# Side-chain swaps in an antibody Fv against ribonuclease St

A polar, acidic protein surface is awkward to bind. Its carboxylates and exposed backbone groups are already well served by water, and a partner that covers them must make up for the hydrogen bonds it displaces. Guanyl-specific ribonuclease St from *Saccharopolyspora erythraea* presents such a site, built mostly from glutamate-rich loops, to the antibody Fv examined here. No binding is measured: all structures and outcomes are computed predictions.

Target sequence: EAPCGDTSGFEQVRLADLPPEATDTYELIEKGGPYPYPEDGTVFENREGILPDCAEGYYHEYTVKTPSGDDRGARRFVVGDGGEYFYTEDHYESFRLTIVN

Starting Fv: VH: EVQLLESGGGLVQPGGSLRLSCAASGFTVSQYVMSWVRQAPGKGLEWVSSIKGNGGKIYYADSVKGRFTISRDNSKNTLYLQMNSLRAEDTAVYYCARSTQEGDGSPDNEVVWGQGTTVTVSS VL: QAVLTQPASLSASPGASASLTCTLRSGVNVGYFFIYWYQQKPGSPPQYLLRYYSDSVKQQGSGVPSRFSGSKDASANAGILLISGLQSEDEADYYCMIWLRSRDVFGGGTKLTVL

Folding the sequences together gives this model.
């Protein structure tokens, strides 16, 4: 597993190329909330070890809305203390590193 | 229904080997973190080993590292624990367990335990 | 120093409540973890009860009565399992667990006696 902060193994994607709800969530995260779902801001434990190996409490998950769904859907950001934004659209099965600029 | 059924326990001399099996039904083992957890007579629960669903990464407790090997056979939906160089302190009931998936609050997303299989290491 | 510390035993009367604590070692912040709880009766495998992160983020195991609930005491750095309306069948060993650094880490267990 990659050491903490080593994002070199991840496919990159620009924020502007993600669904527009990703930008909405990004802006909420940068402001510190408030968040629409009670699960937003929960520690992501990285139990599958897909993300780089960091100390407990380093990663937090946030919902990226899926417009037509009644539930949270499968889209998330997982954000690291180092400022990494990992985007998933498959319920944490795979991630791409989001490039904000 | 989700079920886990362990087998392969028995009586073995120190230095011997056993292979434990955990047959899973009602879910796909490769989609979950699967674990072996043991309990010595009169003692608490002790984590032994885990195999990750994604990528198959493997972790061991220090007390078994180098002697035990966790594996799975996805075509048989079965988890294994190969135990070599067994010692008296390995005597325990061995449980197979399925972990929860992160970020999923559904009622079905729960930890599931097997019934256990007993390993006795004695001369 | 154990990562998770549970009292070895606890007694309570039928109909009363029992509060079982799971204290995390200094430097391991209870706020970062789901606290998992398991019940084990003699001769039986452990059974999953619930996990608790916050009042808004928690999950009750299938068939687990609502009189079992989780909470946290941040000032004590502890997870708590509350069992209200105690019944004789609640007499069992109770284990807490966290996932820490790729490992399942268990507490030593509390034997609950209902007298």
């Amino acid at each position: 597993e990659a050491p903490c902060g080593d994002t070199s193994g991840f496919e990159q994607v620009r924020l502007a190329d993600l669904p527009p709800e990703a930008t909405d969530t990004y802006e909420l995260i940068e402001k510190g909330g408030p968040y629409p779902y009670p699960e937003d801001g929960t520690v992501f434990e990285n139990r599958e070890g897909i993300l780089p190996d960091c100390a407990e409490g380093y990663y937090h998950e946030y919902t990226v809305k899926t417009p037509s769904g009644d539930d949270r859907g499968a889209r998330r950001f997982v954000v690291g203390d180092g400022g990494e934004y990992f985007y998933t659209e498959d319920h944490y099965e795979s991630f791409r590193l989001t490039i904000v600029n | 229904e989700v079920q886990l059924l362990e087998s392969g326990g028995g009586l073995v001399q120190p230095g011997g080997s056993l292979r434990l099996s955990c047959a899973a039904s009602g879910f796909t083992v490769s989609q979950y973190v699967m674990s072996w957890v043991r309990q010595a007579p009169g003692k608490g629960l002790e984590w032994v080993s885990s195999i990750k669903g994604n990528g198959g990464k493997i972790y061991y407790a220090d007390s078994v590292k180098g002697r035990f090997t966790i594996s799975r056979d996805n075509s048989k939906n079965t988890l294994y624990l190969q135990m070599n160089s067994l010692r008296a302190e390995d005597t325990a009931v061995y449980y197979c367990a399925r972990s929860t998936q992160e970020g999923d609050g559904s009622p079905d997303n729960e930890v599931v335990w097997g019934q256990g299989t007993t390993v006795t290491v004695s001369s | 120093q154990a990562v998770l510390t549970q009292p070895a035993s606890l007694s309570a009367s039928p109909g009363a409540s029992a509060s079982l604590t799971c204290t995390l070692r200094s430097g391991v912040n209870v706020g970062y973890f789901f606290i998992y709880w398991y019940q084990q009766k003699p001769g039986s495998p452990p059974q999953y009860l619930l996990r608790y992160y916050s009042d808004s983020v928690k999950q009750q195991g299938s068939g687990v009565p609502s009189r079992f609930s989780g909470s946290k005491d941040a000032s004590a750095n502890a997870g708590i399992l509350l069992i209200s309306g105690l019944q004789s069948e609640d007499e069992a060993d109770y284990y807490c667990m966290i996932w820490l650094r790729s490992r399942d880490v268990f507490g030593g267990g509390t034997k609950l006696t209902v007298l």

The prefixes H: and L: mark the binder's heavy and light chains, and residues without a prefix belong to the target. Numbering runs sequentially along each chain and follows no antibody scheme. Each mutant is made from the best design so far and judged against it.

## L:Y53H

For L:Y53H, the predicted call is far worse. In the starting design, this CDR-L2 tyrosine lies against T42 and V43 and hydrogen-bonds to the V43 backbone. The mutant cannot be placed reliably on the target, so its contacts are unknown. Histidine is shorter and more polar, and may be unable to cover the patch while reaching the backbone. Tyrosine stays.

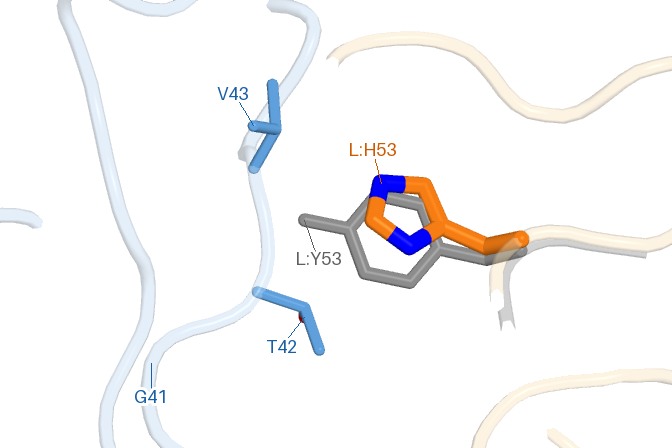
The L:Y53H swap beside G41, T42 and V43, with the old side chain in gray, the new one in orange and target residues in blue. Here and below, any dashes link polar atoms that lie close in one sampled model; the description keeps to bonds found in a majority of the models.

## H:E102V

H:E102V, compared with the starting design, is predicted to reduce affinity sharply. The CDR-H3 glutamate rests along F44 to R47 and hydrogen-bonds to the backbone of E45, N46 and R47, despite the nearby negative charge of E45. No trustworthy pose emerges with valine. Its short hydrocarbon side chain cannot accept hydrogen bonds, which probably accounts for the loss, and glutamate is retained.

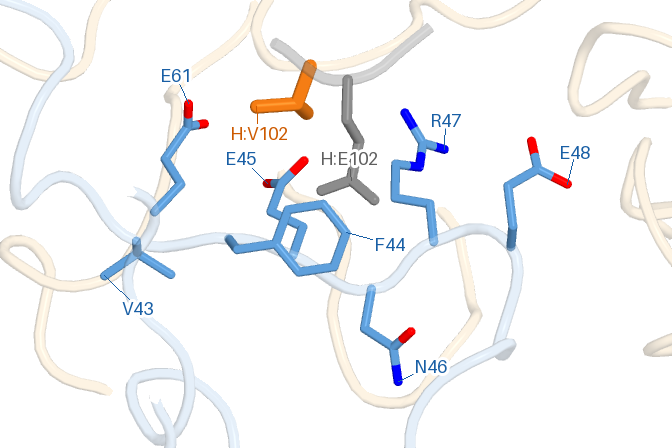
H:E102V with the target segment V43 to E48 and with E61.

## H:Y32W

Following H:Y32W, the modelled complex shows essentially unchanged binding. Either ring at this CDR-H1 position only grazes E48, so the larger one seems to have little to work with. Elsewhere, CDR-H3 gains polar contacts with R47 and R72, while L:R101 loses its salt bridge to E56. The starting design remains the reference.

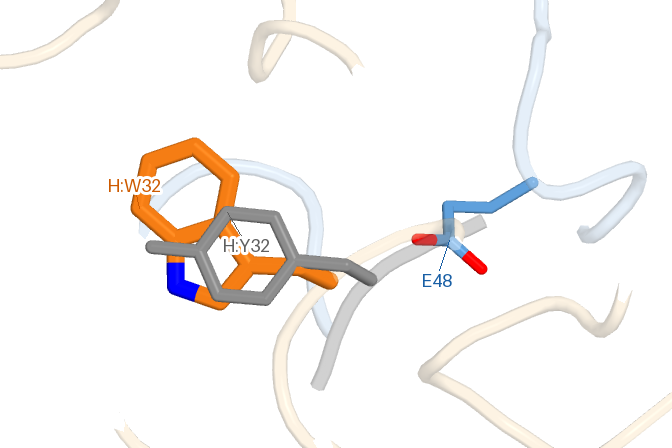
H:Y32W beside target residue E48.

## H:K52L

Put simply, H:K52L is predicted to make the binder stick more tightly. The CDR-H2 lysine touches R47 and E48 and hydrogen-bonds to the R47 backbone, whereas leucine keeps only the packing against E48. The contacts alone do not explain the gain. One possibility is that stripping water from the lysine's charge costs more than its hydrogen bond returns, a cost that leucine avoids. This mutant becomes the best design so far.

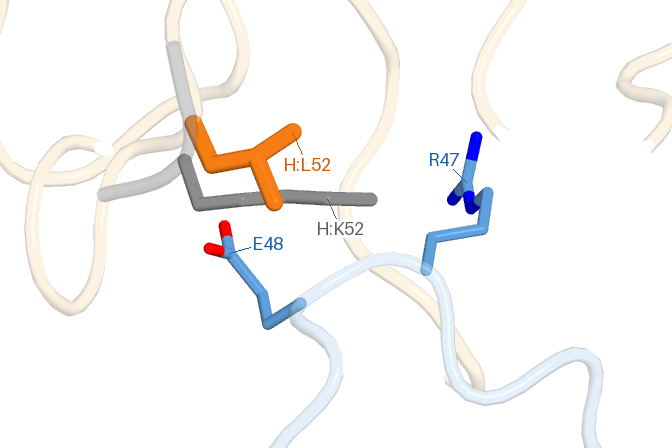
H:K52L with target residues R47 and E48.

## H:T100P

The computed call on H:T100P is slightly better. Threonine hydrogen-bonds to R47 through both its backbone and its side chain, while proline merely brushes that residue. Since direct contact decreases, the small benefit may come from within CDR-H3, where the proline ring could restrict the backbone to a shape that suits binding. The swap is carried forward alongside H:K52L.

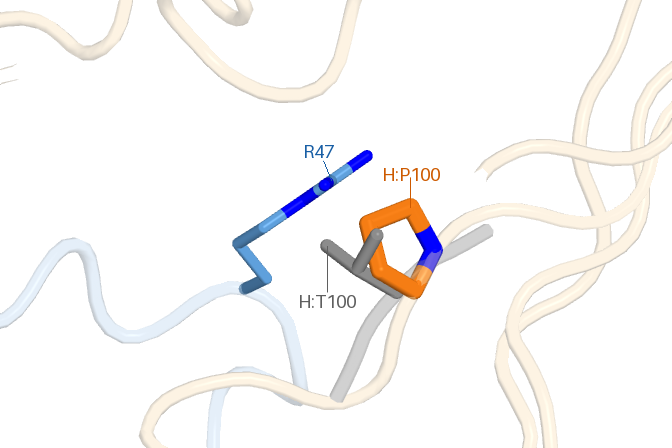
H:T100P next to target residue R47.

## H:G103N

Relative to the best design so far, H:G103N is predicted to reduce affinity slightly. Glycine makes a backbone hydrogen bond to H91. Asparagine instead hydrogen-bonds to E61 and the V43 backbone, and lies against E61 and Y92. Other heavy-chain contacts appear, but CDR-L2 loses touch with P38 and E39. The added contacts may not quite repay that loss or the sacrifice of glycine's backbone freedom, and the swap is dropped.

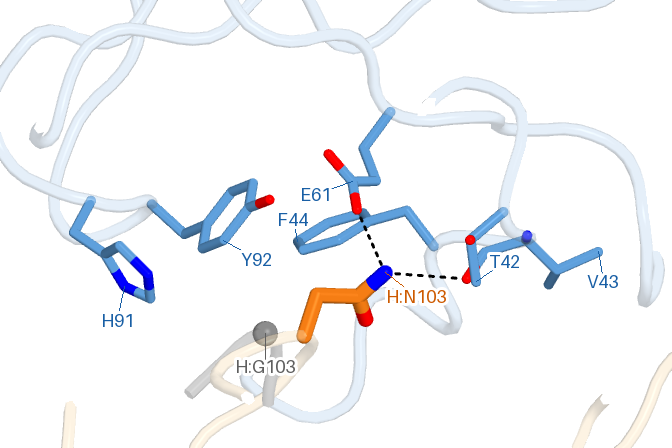
H:G103N among target residues V43, E61, H91 and Y92.

## H:K57R

After H:K57R, predicted binding is about the same. Lysine forms a salt bridge with E1, and arginine preserves it while adding some packing against the same residue. The two cations appear interchangeable at the target's amino terminus, and the design keeps lysine.

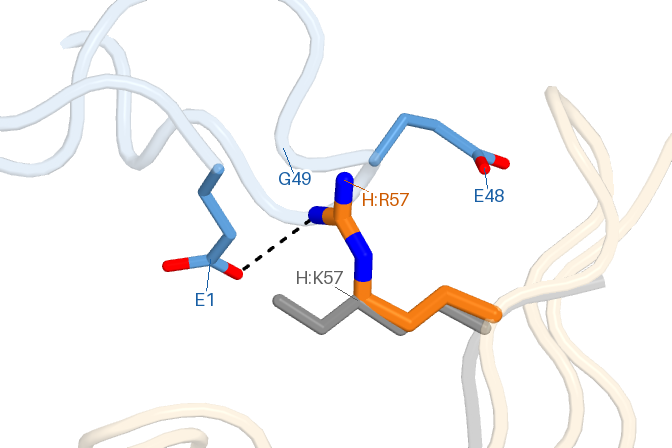
H:K57R with target residues E1, E48 and G49.

## L:R101T

In plain terms, L:R101T is expected to leave the binder sticking much as before. The CDR-L3 arginine lies against E56 and forms a salt bridge with it, which threonine replaces with a hydrogen bond. The bridge between H:K57 and E1 also disappears. A neutral donor apparently serves E56 about as well as a cation here, but the swap is not adopted.

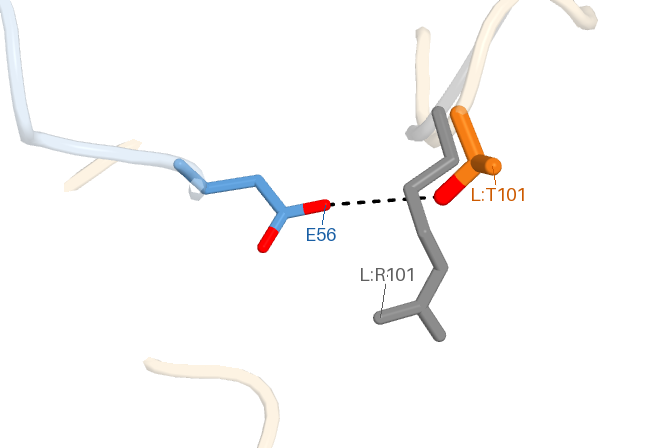
L:R101T beside target residue E56.

## H:E102D

For H:E102D, the prediction is far worse. Aspartate still touches F44, N46 and R47 and hydrogen-bonds to the R47 backbone, but it loses glutamate's bonds to the backbone of E45 and N46. It also stays close to the like charge of E45, and neighbouring H:G103 loses its bond to H91. Taken with the valine mutant, this suggests that the position needs a hydrogen-bond acceptor with glutamate's reach, and that charge alone is insufficient. Glutamate stays.

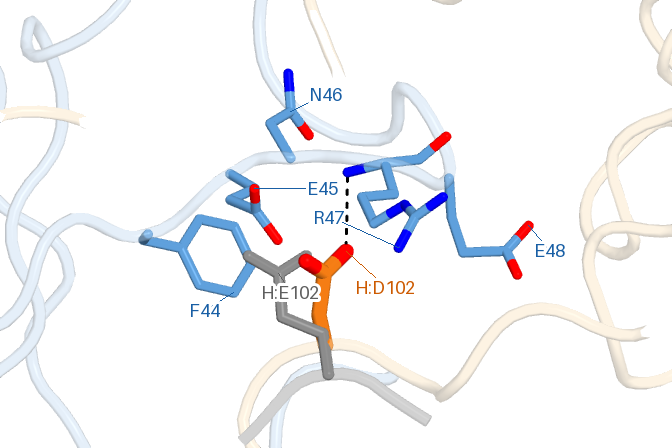
H:E102D along the target segment F44 to E48.

## H:D104N

H:D104N, set against the best design so far, is predicted to lower affinity. Aspartate only skims H91, whereas asparagine settles against E39 and E61 and makes hydrogen bonds involving T42, V43, E61 and R72. Meanwhile, H:E102 loses its packing against E45 and its bond to that residue's backbone. The neutral amide may draw CDR-H3 into an arrangement that trades a valuable interaction for lesser ones. Aspartate is kept.

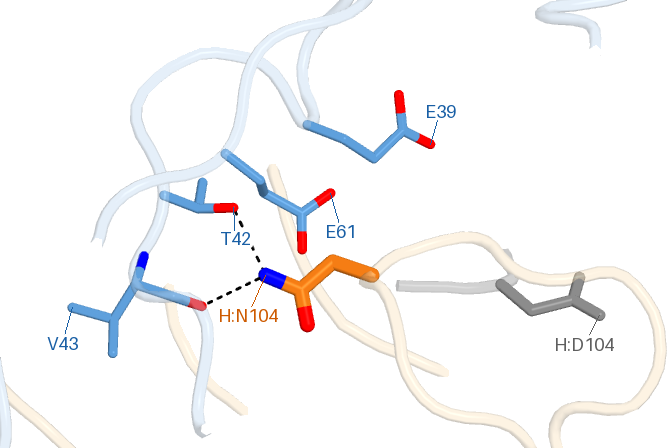
H:D104N with E39, T42, V43 and E61, the earlier binder superposed on the new pose.

## H:S99Q

Following H:S99Q, the complex shows little change in computed binding. Serine hydrogen-bonds to R47, while the longer glutamine makes only marginal contact with it. That bond therefore seems dispensable, although small shifts elsewhere, including H:K57 exchanging E1 for the G49 backbone, could mask its contribution. Serine remains.

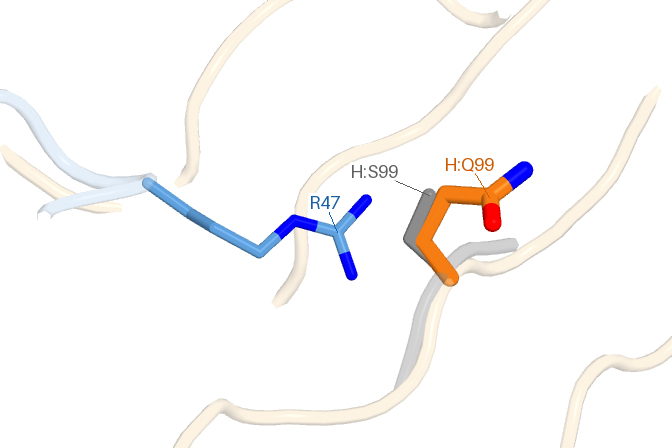
H:S99Q next to target residue R47.

## L:W99K

Put simply, L:W99K is predicted to make the binder stick far less tightly. The CDR-L3 tryptophan rests against E45 and R47, and the lysine mutant has no dependable pose from which to read contacts. A cation might seem suited to an acidic target, but a thin, flexible chain probably cannot replace the broad packing face of an indole. The swap is discarded.

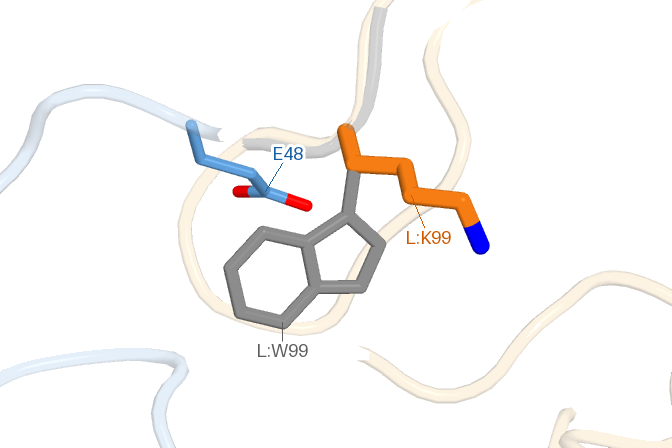
L:W99K with target residue E48, the earlier binder superposed on the new pose.

## L:Y32A

The predicted call on L:Y32A is far worse. This CDR-L1 tyrosine covers E56 and G57, while alanine scarcely reaches V43 and G57. Glycine leaves the target's backbone open to a flat ring, so removing the ring likely forfeits a close fit. New contacts from H:E102 to N46 and from L:R101 to E56 do not compensate, and tyrosine is retained.

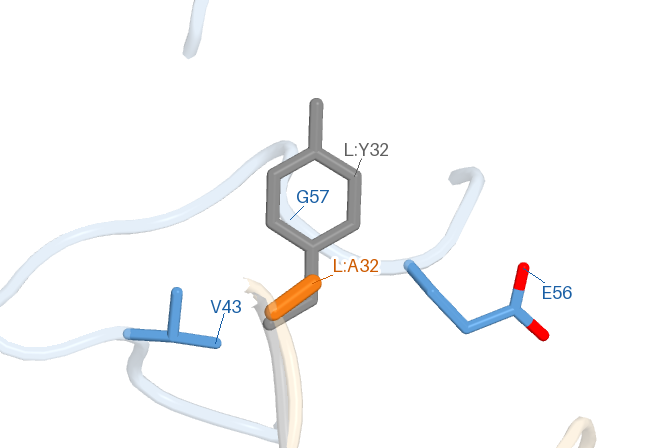
L:Y32A with target residues V43, E56 and G57.

## L:F33H

Compared with the best design so far, L:F33H is predicted to enhance affinity. Phenylalanine simply leans on E56, whereas histidine hydrogen-bonds to both E45 and E56. An imidazole keeps a flat ring in place while offering nitrogen donors to the carboxylates, which plausibly explains the gain. Packing also shifts elsewhere, with H:V33 meeting R47 and E48 and L:L100 leaving E56. The swap is carried forward.

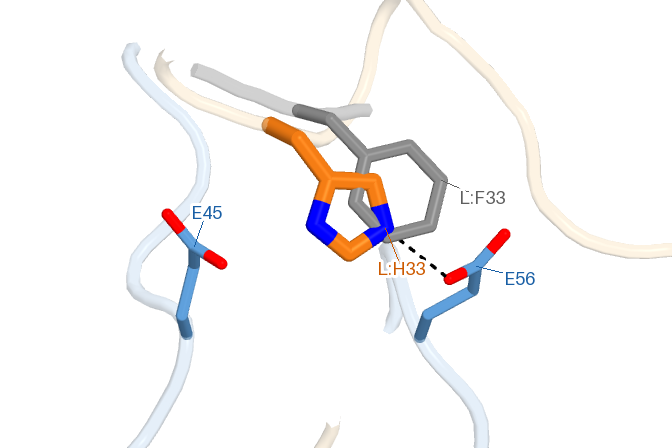
L:F33H with target residues E45 and E56.

## L:N29R

Following L:N29R, the modelled complex shows impaired binding. Asparagine's backbone hydrogen-bonds to E56, but arginine hardly contacts that residue and forms no salt bridge. Among other rearrangements, H:N54 loses its hold on E48 and I50. Because the original bond comes from the backbone, asparagine may matter mainly by shaping CDR-L1. The swap is not kept.

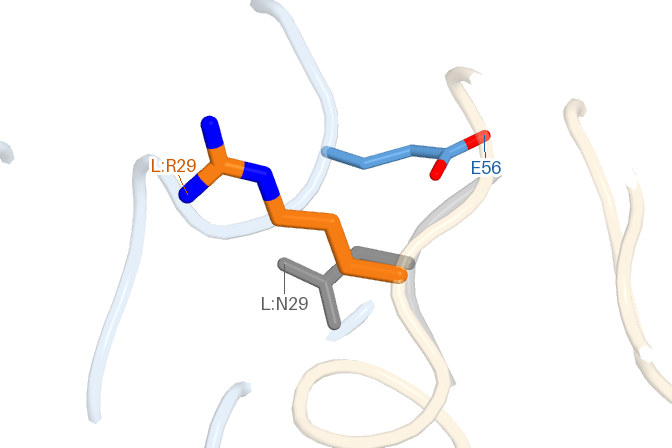
L:N29R beside target residue E56.

## H:K52L, H:T100P and L:F33H together

The best design overall carries these three swaps. It is predicted to bind far better than the starting Fv, and its interface is modelled with confidence.

Final Fv: VH: EVQLLESGGGLVQPGGSLRLSCAASGFTVSQYVMSWVRQAPGKGLEWVSSILGNGGKIYYADSVKGRFTISRDNSKNTLYLQMNSLRAEDTAVYYCARSPQEGDGSPDNEVVWGQGTTVTVSS VL: QAVLTQPASLSASPGASASLTCTLRSGVNVGYHFIYWYQQKPGSPPQYLLRYYSDSVKQQGSGVPSRFSGSKDASANAGILLISGLQSEDEADYYCMIWLRSRDVFGGGTKLTVL

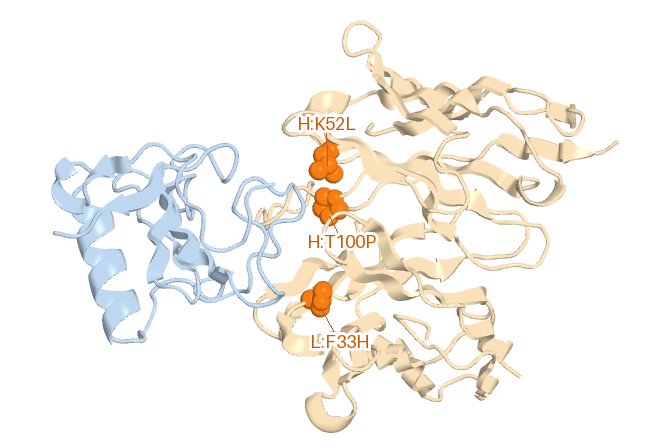
The whole final complex, with the target in pale blue, the binder in pale orange and the side chains changed by H:K52L, H:T100P and L:F33H as orange spheres.

The predictions favor a binder that grips the backbone of E45 to R47 with a glutamate at H:102 and covers the adjoining surface with light-chain aromatics: L:Y53 on T42 and V43, L:W99 on E45 and R47, and L:Y32 on E56 and G57. Around this core, they prefer a hydrogen-bonding ring at L:33, leucine over lysine at H:52 and, slightly, proline at H:100. Positions H:32, H:57, H:99 and L:101 tolerate the alternatives tried.

They disfavor shortening H:E102, replacing the core aromatics with smaller or charged side chains, and placing asparagine at H:104 or, more mildly, H:103, even though it adds contacts. Positive charge is no general remedy for this acidic surface, since predicted binding falls when it is introduced at L:29 or L:99. What the models reward is a side chain whose length, shape and hydrogen-bonding groups fit the particular patch it faces.